Interviewer: The target is the bacterial small ribosomal subunit protein bS6: MNRKYDVVSILRPSLDESAIDVIHKEISEVIKSNDGEITEQGVWQKRKFAYQVEGLKEGIYTITTFEGPSNIPSEIDRVLKISDDVIRHKVLKVES

The starting binder is a nanobody, numbered sequentially along its chain: EVQLVESGGGLVQAGGSLRLSCVASGITFPAGFIAWYRQPPGNERDWVATILGDRTKYADSVKGRFTVSRDNAKNTLYLQMNSLEPEDTATYYCWDFAGDIWGQGTLVTVSS

Backbone model:
């Protein structure tokens, strides 16, 4: 059963474009290898936080939108949880 | 130090409208990723809408009926809810993703 999801992430502000691409590739490979399909992926914006988050004053917001089986969110959580470059992430379920 | 306070909830008949407010303190405006969630009685919190910068996204169940907007001068996020249905009955929360900070919620009851 396929559902729509958004992965929202905050990455360390020091990352360059190639490091961000590595993280996006990790996310896309998890999605694709579990029979998912990406409809949108990219950097949203670099934004200052209202106050420090894990010692940082800003972060890079990214969004990946995909559709796929309901096991994909937990696989994304596992991969992003161990990344030193991902400050925070959340997989949001979108109703269809 | 960041606080979010929702207001504007109440009792409304089906087909009616309400405008919810989320007032932030301690956030440098325009803020990062902020979302509206709702928790129907006895159920889990469900995503309703998101705003980041000038981009918005909506849950399919509310598309065309709900609109998110913000007023930078007042440091306030709004949720305009039109064509309300009994299934929209819930406590509505605003949420700051970066800080993982929730407001206290505002109850919306839609009667048939």
């Amino acid at each position: 059963m396929n559902r729509k999801y958004d992965v929202v992430s905050i990455l360390r502000p020091s990352l360059d474009e190639s490091a961000i691409d590595v993280i996006h590739k990790e996310i896309s490979e998890v999605i694709k290898s579990n029979d998912g399909e990406i409809t949108e992926q990219g950097v949203w914006q670099k934004r200052k936080f209202a106050y420090q988050v894990e010692g940082l004053k800003e972060g890079i917001y990214t969004i990946t939108t995909f559709e796929g089986p309901s096991n994909i969110p937990s696989e994304i959580d596992r991969v992003l949880k161990i990344s030193d470059d991902v400050i925070r992430h959340k997989v949001l379920k979108v109703e269809s | 130090e960041v606080q979010l306070v929702e207001s504007g909830g109440g009792l409304v008949q089906a087909g009616g409208s309400l405008r919810l407010s989320c007032v932030a303190s301690g956030i440098t405006f325009p803020a990062g990723f902020i979302a509206w969630y709702r928790q129907p009685p006895g159920n889990e919190r469900d995503w309703v809408a998101t705003i980041l910068g000038d981009r918005t996204k909506y849950a399919d169940s509310v598309k065309g009926r709900f609109t998110v907007s913000r007023d930078n001068a007042k440091n306030t996020l709004y949720l305009q809810m039109n064509s309300l249905e009994p299934e929209d009955t819930a406590t509505y929360y605003c949420w700051d993703f970066a800080g993982d900070i929730w407001g206290q919620g505002t109850l919306v009851t839609v009667s048939s």

Where does it sit?

Designer: Across the target's strands, around Val8, Ile10, Trp44, Tyr61 and Lys90, and against the loop carrying Phe49 to Val53. Every structure and binding change here is a computed prediction, not a measurement.

Interviewer: The first design edits the binder with Ile27→Lys and Pro30→Leu in CDR1 and Ala98→Leu in CDR3. Ile27 rests on target Ala50, Pro30 grazes target Arg47, and Ala98 meets target Phe49. Is affinity gained or lost?

Designer: A gain is predicted, making this the current lead. Lys27 and Leu30 make no lasting contact, while Leu98 reaches target Phe49, Tyr51 and Val53 and keeps a backbone hydrogen bond to Arg88. Filling that hydrophobic corner may help, though the edits come together.

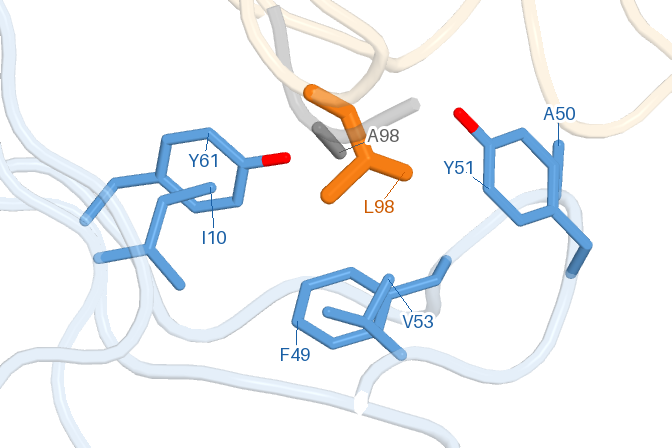
Ala98→Leu near target Phe49, Tyr51 and Val53, with the old side chain gray, the new orange and target residues blue. Dashes in these pictures mark polar contacts in a single prediction; the text goes by what most predictions agree on, which may be fewer bonds.

Interviewer: CDR1's Phe29 brushes target Ala50. Does Phe29→Glu tighten or loosen binding?

Designer: Seemingly neither, in the model, so the lead stays. Glu29 forms a salt bridge with target Arg47, perhaps only repaying the cost of taking those charges out of water.

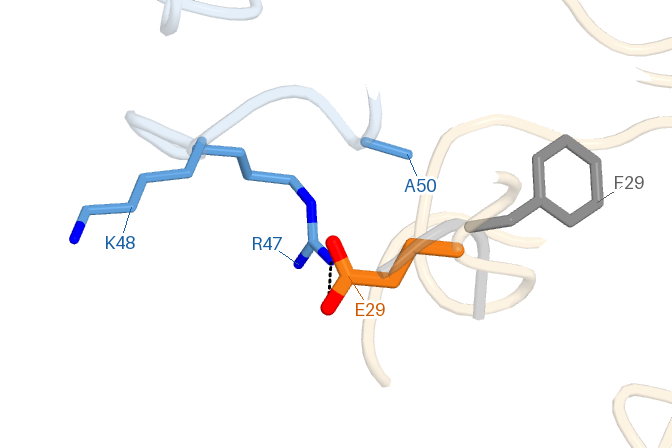
Phe29→Glu beside target Arg47, Lys48 and Ala50.

Interviewer: How do Phe29→Met, Gly53→Ile and Gly99→Val alter recognition? CDR2's Gly53 skims target Gln45 and Arg47, and CDR3's Gly99 hydrogen-bonds through its backbone to target Tyr51.

Designer: Predicted recognition worsens sharply, with no reliable placement of the binder. Branched side chains may not fit where the glycines sit.

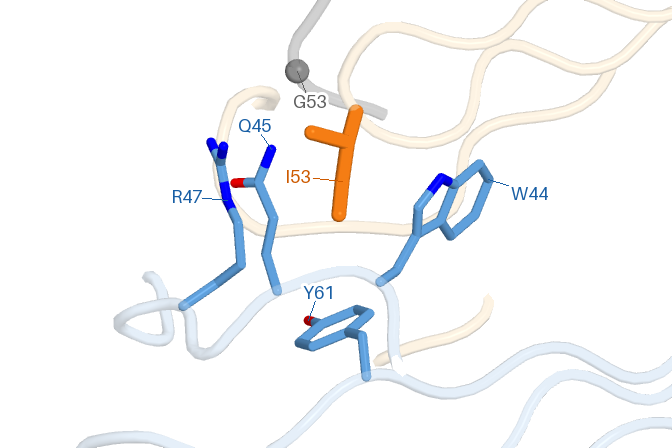
Gly53→Ile near target Trp44, Gln45 and Arg47.

Interviewer: CDR3's Trp95 lies against target Lys90 and Leu92. What is expected of Trp95→Ile?

Designer: Binding is likely much impaired, and the binder's position becomes uncertain. Isoleucine probably cannot replace the broad ring covering the leucine and the lysine's hydrocarbon stem.

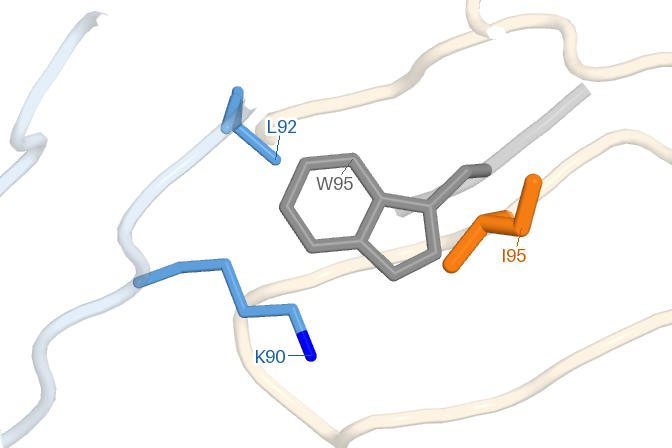
Trp95→Ile beside target Lys90 and Leu92.

Interviewer: Does binding go down after Phe29→Trp, Gly53→Thr and Phe97→Met? The first two sites touch lightly, while CDR3's Phe97 nestles among target Val8, Ser9, Ile10, Tyr61, Arg88, His89 and Lys90.

Designer: Yes, predicted binding falls steeply, and no dependable complex emerges. Flexible methionine may fill that pocket less well than a ring, but the other edits could contribute.

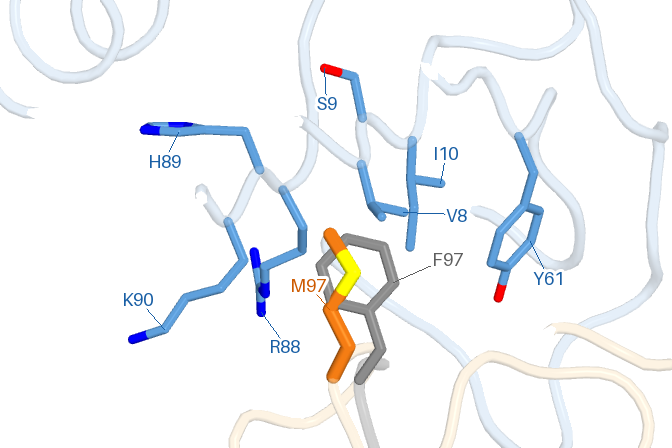
Phe97→Met among target Val8, Ile10, Tyr61 and Lys90.

Interviewer: Do Leu52→Lys, Tyr58→Leu and Gly99→Pro gain or lose affinity? In CDR2, Leu52 contacts target Trp44, Arg47 and Tyr61, and Tyr58 has no steady partner. Gly99 bonds to target Tyr51.

Designer: The prediction is a heavy loss, with no trustworthy arrangement. Lysine would bring positive charge near target Arg47, and proline restricts the backbone and lacks an amide hydrogen. Either could hurt.

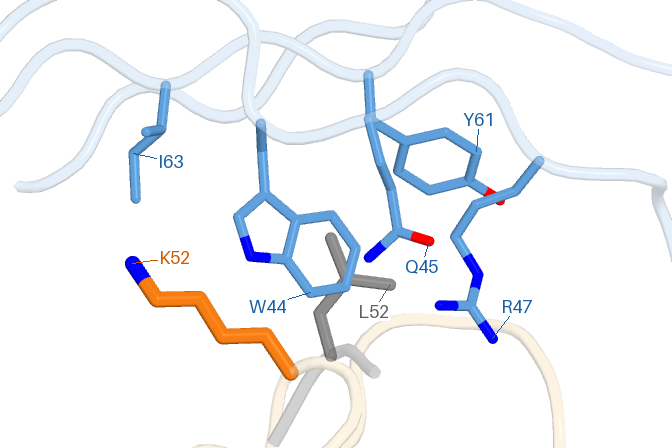
Leu52→Lys near target Trp44, Arg47 and Tyr61.

Interviewer: CDR2's Arg55 leans on target Trp44, Phe97 occupies its pocket, and Leu98 fills the corner by target Phe49. Is binding tighter or looser with Arg55→Phe, Phe97→Thr and Leu98→Asp?

Designer: Far looser, by the look of the prediction, which cannot settle on a placement. Small polar and charged side chains probably suit those hydrophobic CDR3 sites poorly.

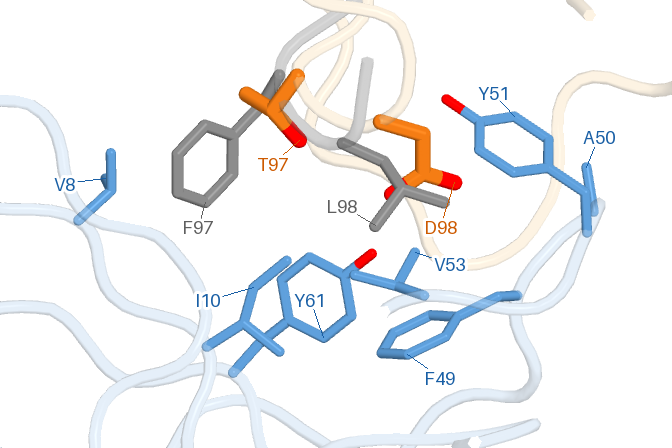
Phe97→Thr and Leu98→Asp near target Val8, Ile10 and Phe49, with the variant laid onto the earlier design's pose.

Interviewer: What happens to recognition with Phe29→Trp, Asp96→Leu and Leu98→Val? Phe29 brushes target Ala50, CDR3's Asp96 grazes target Tyr51, and Leu98 sits in its corner.

Designer: It is predicted to worsen. Trp29 and Leu96 only skim target Ala50. Val98 meets target Ile10 and Phe49 but loses Tyr51 and Val53, so it may be too short.

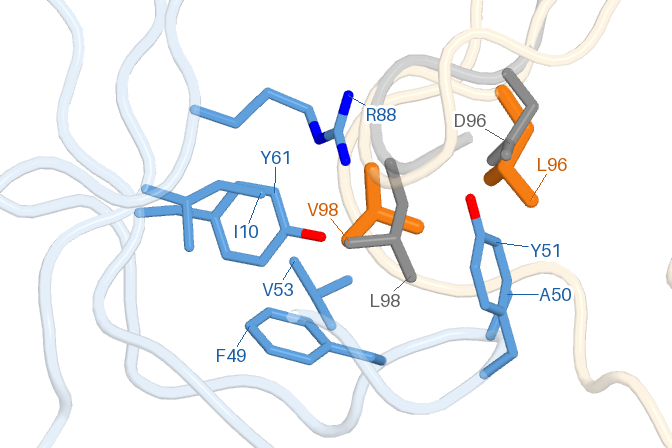
Leu98→Val and Asp96→Leu near target Ile10, Phe49 and Tyr51.

Interviewer: Give the outlook for Ala31→Val, Leu52→Asn and Lys57→Arg. CDR1's Ala31 has a backbone hydrogen bond to target Arg47, and Leu52 lies by target Trp44 and Tyr61. CDR2's Lys57 forms a salt bridge with target Asp6, hydrogen-bonds to Thr65 and touches Trp44.

Designer: Binding is likely impaired, and the docking is uncertain. Asparagine gives up hydrophobic surface, and arginine keeps the charge but changes its geometry. Their effects cannot be separated.

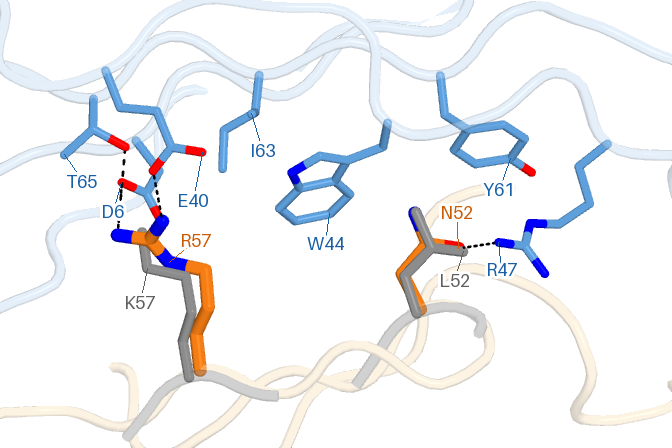
Lys57→Arg and Leu52→Asn near target Asp6, Trp44 and Tyr61.

Interviewer: Does binding drop with Thr28→Tyr, Phe97→Tyr and Gly99→Pro? CDR1's Thr28 grazes target Ala50, Phe97 is in its pocket, and Gly99 bonds to target Tyr51.

Designer: Yes, a large drop is computed, without a credible complex. The pocket may not accommodate a hydroxyl, or proline may distort CDR3.

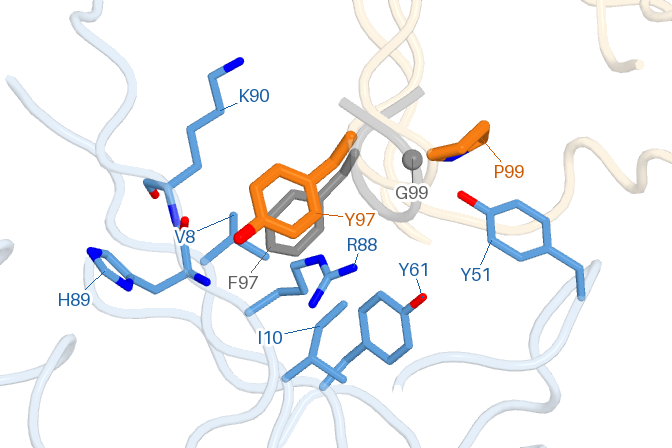
Phe97→Tyr and Gly99→Pro near target Val8, Tyr51 and Arg88.

Interviewer: Is affinity gained or lost with Lys27→Ile, Ala31→Pro and Leu52→Phe? Lys27 has no lasting contact, Ala31 bonds to target Arg47, and Leu52 touches target Trp44, Arg47 and Tyr61.

Designer: It is predicted to rise, and this becomes the current lead. Ile27 meets target Tyr51, Pro31 meets Ala50, and Phe52 adds Gln45 to the old contacts. Binder Phe29 also gains target Phe49 and binder Asp96 hydrogen-bonds to target Tyr51, while Lys57 loses target Thr65. A broader ring and a stiffer CDR1 are both plausible contributors.

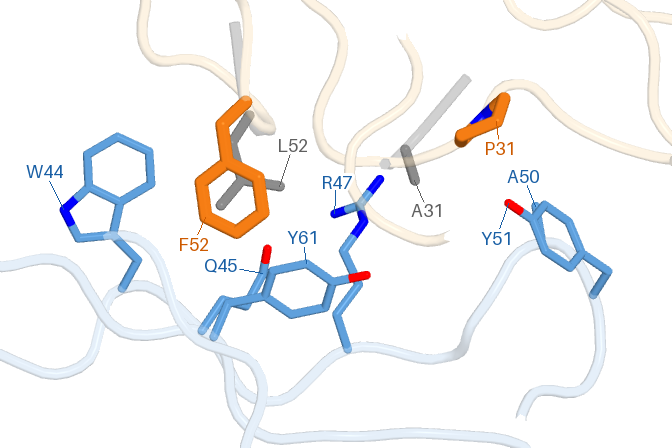
Leu52→Phe and Ala31→Pro near target Trp44, Gln45 and Ala50.

Interviewer: Pro31 now rests on target Ala50, binder Gly32 skims target Arg47, and Leu98 holds its corner. Do Pro31→Val, Gly32→Leu and Leu98→Ile tighten or loosen binding?

Designer: The model has it greatly loosened, with no convincing placement. CDR1 could be reshaped, or isoleucine could sit badly in CDR3.

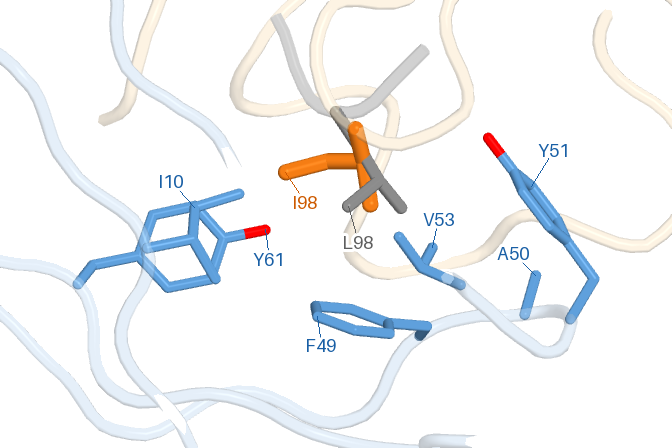
Leu98→Ile near target Phe49, Tyr51 and Val53.

Interviewer: How does recognition respond to Phe33→Pro, Tyr58→Arg and Phe97→Tyr? CDR1's Phe33 covers target Val8, Trp44 and Leu92, Tyr58 has no steady contact, and Phe97 fills its pocket.

Designer: Predicted recognition is much worse, and the binder's location is unresolved. Proline removes an aromatic contact and may disturb the fold. Tyr97 again appears in a losing design, though never alone.

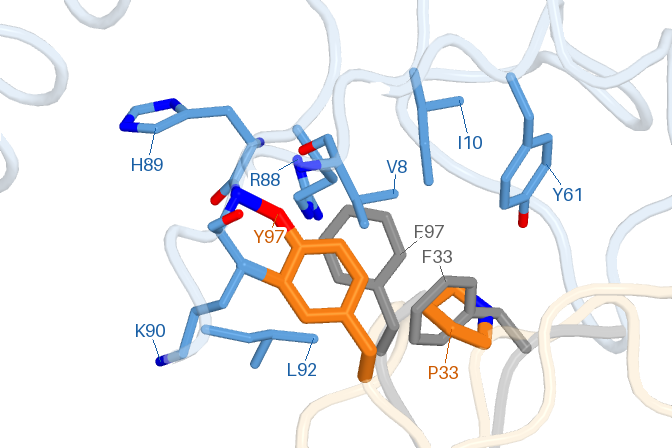
Phe97→Tyr and Phe33→Pro near target Val8, Tyr61 and Leu92.

Interviewer: What is expected of Leu98→Ile alone, where leucine touches target Phe49, Tyr51 and Val53?

Designer: Binding is likely severely impaired. Ile98 keeps those contacts and adds target Ile10, while binder Phe97 loses target Ser9. The contacts hardly explain so large a loss, though branching next to the backbone might nudge the loop.

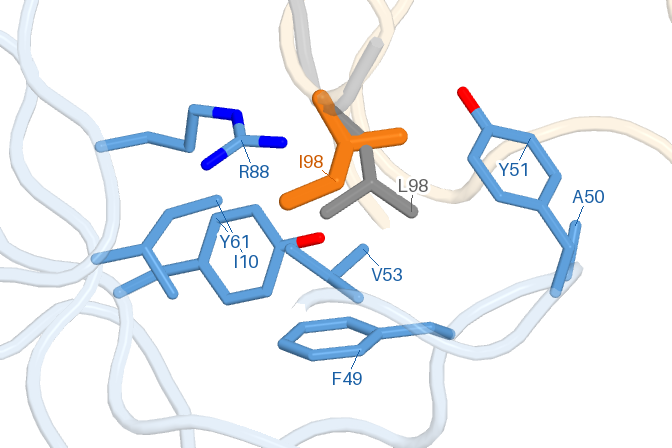
Leu98→Ile among target Ile10, Phe49, Tyr51 and Val53.

Interviewer: Does binding fall with Phe29→Gly, Phe52→Leu and Leu98→Ala? Phe29 lies on target Phe49 and Ala50, Phe52 spans target Trp44, Gln45, Arg47 and Tyr61, and Leu98 fills its corner.

Designer: Yes, it is predicted to fall. Gly29 only grazes target Ala50, Leu52 loses Gln45, and Ala98 retains just its backbone bond to Arg88. Binder Pro31 also leaves target Ala50. Smaller side chains probably leave gaps.

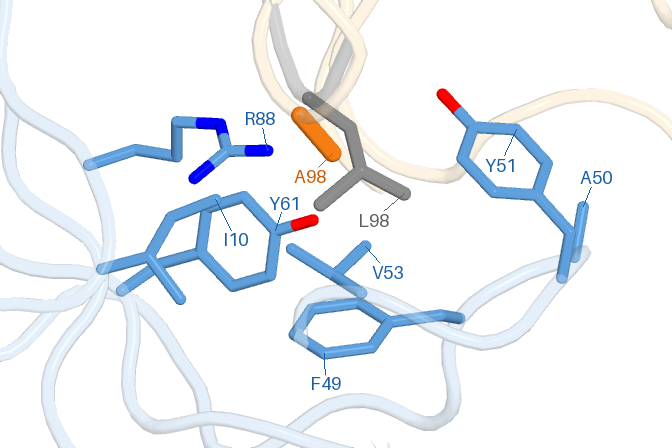
Leu98→Ala near target Phe49, Tyr51 and Arg88.

Interviewer: From those same contacts, do Phe29→Ser, Phe52→Gly and Leu98→Glu gain or lose affinity?

Designer: A large loss is predicted. Ser29 and Gly52 make only glancing contact. Glu98 hydrogen-bonds to target Tyr61 and the Ala50 backbone but gives up Tyr51 and Val53, and binder Pro31 and Phe97 each lose contact area. The new bonds probably cannot repay the lost packing and a partly buried charge.

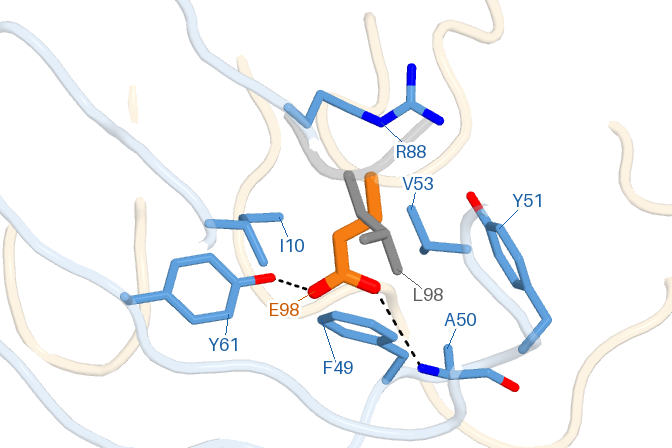
Leu98→Glu near target Phe49, Ala50 and Tyr61.

Interviewer: Is binding tighter or looser with Phe29→Tyr, Arg55→Glu and Tyr58→Leu? Phe29 touches target Phe49 and Ala50, Arg55 meets Trp44 and forms a salt bridge with Glu40, and Tyr58 has no steady partner.

Designer: Apparently neither, in the prediction, so the lead stands. Tyr29 keeps its contacts and hydrogen-bonds to target Phe49's backbone, Glu55 hydrogen-bonds to target Trp44, and Leu58 stays unengaged. The salt bridge seems dispensable, unless gains and losses cancel.

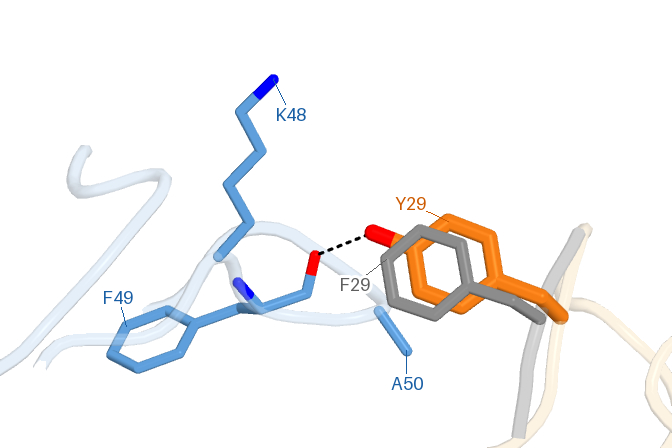
Phe29→Tyr beside target Lys48, Phe49 and Ala50.

Interviewer: How does Phe29→Glu alter recognition in the current lead, where the ring lies on target Phe49 and Ala50?

Designer: Predicted recognition improves, giving a new lead. Glu29 touches only target Ala50, and binder Pro31 loses that contact, so contacts don't explain the gain. Nearby positive charge on the target might help, but no salt bridge appears, and the same edit was neutral earlier.

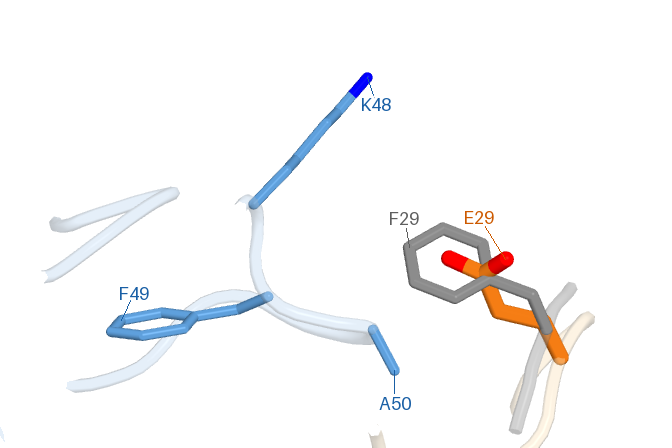
Phe29→Glu near target Lys48, Phe49 and Ala50.

Interviewer: What is the outlook for Glu29→Phe, Phe97→Leu and Asp100→Gln? Glu29 touches target Ala50, Phe97 fills its pocket, and CDR3's Asp100 forms a salt bridge with target Lys90.

Designer: Binding is likely far weaker. Phe29 regains target Phe49 but undoes a favorable edit. Leu97 reaches only target Val8, Ile10 and Arg88, and Gln100 trades the salt bridge for a hydrogen bond to Arg88. An underfilled pocket and a lost charge pair probably add to the cost.

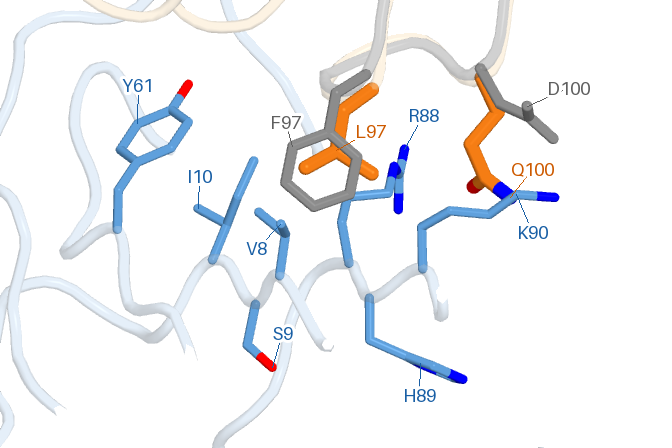
Phe97→Leu and Asp100→Gln near target Val8, Ile10, Arg88 and Lys90.

Interviewer: Which design is best overall?

Designer: The one carrying Phe29→Glu, Pro30→Leu, Ala31→Pro, Leu52→Phe and Ala98→Leu: EVQLVESGGGLVQAGGSLRLSCVASGITELPGFIAWYRQPPGNERDWVATIFGDRTKYADSVKGRFTVSRDNAKNTLYLQMNSLEPEDTATYYCWDFLGDIWGQGTLVTVSS

It is predicted to bind far better than the start, with moderate confidence in the interface.

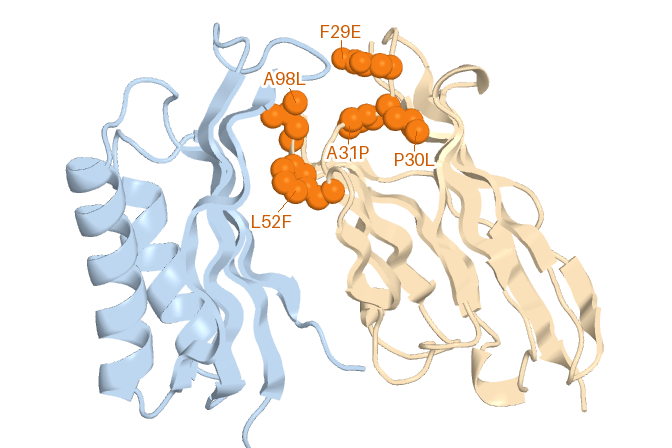
The final complex, with the target pale blue, the binder pale orange and side chains that differ from the start as orange spheres.

Interviewer: What does this target want from a binder?

Designer: The predictions favor a hydrophobic CDR3 core: Trp95 over target Lys90 and Leu92, Phe97 in the pocket by target Val8, Ile10 and Tyr61, and Leu98 against target Phe49, Tyr51 and Val53. Single edits support Trp95 and Leu98, while the case for Phe97 rests on combined edits.

Around that core, the best design has Phe33 and Phe52 covering target Trp44 and Tyr61, Gly99 bonding to target Tyr51, and Lys57 and Asp100 pairing with target Asp6 and Lys90. At the edge, binder position 29 favors glutamate, depending on its surroundings.

The predictions argue against shrinking the core aromatics or putting isoleucine at 98. More tentatively, they disfavor short or charged residues at 98, small or polar ones at 52, and replacing the binder's glycines at 32, 53 and 99.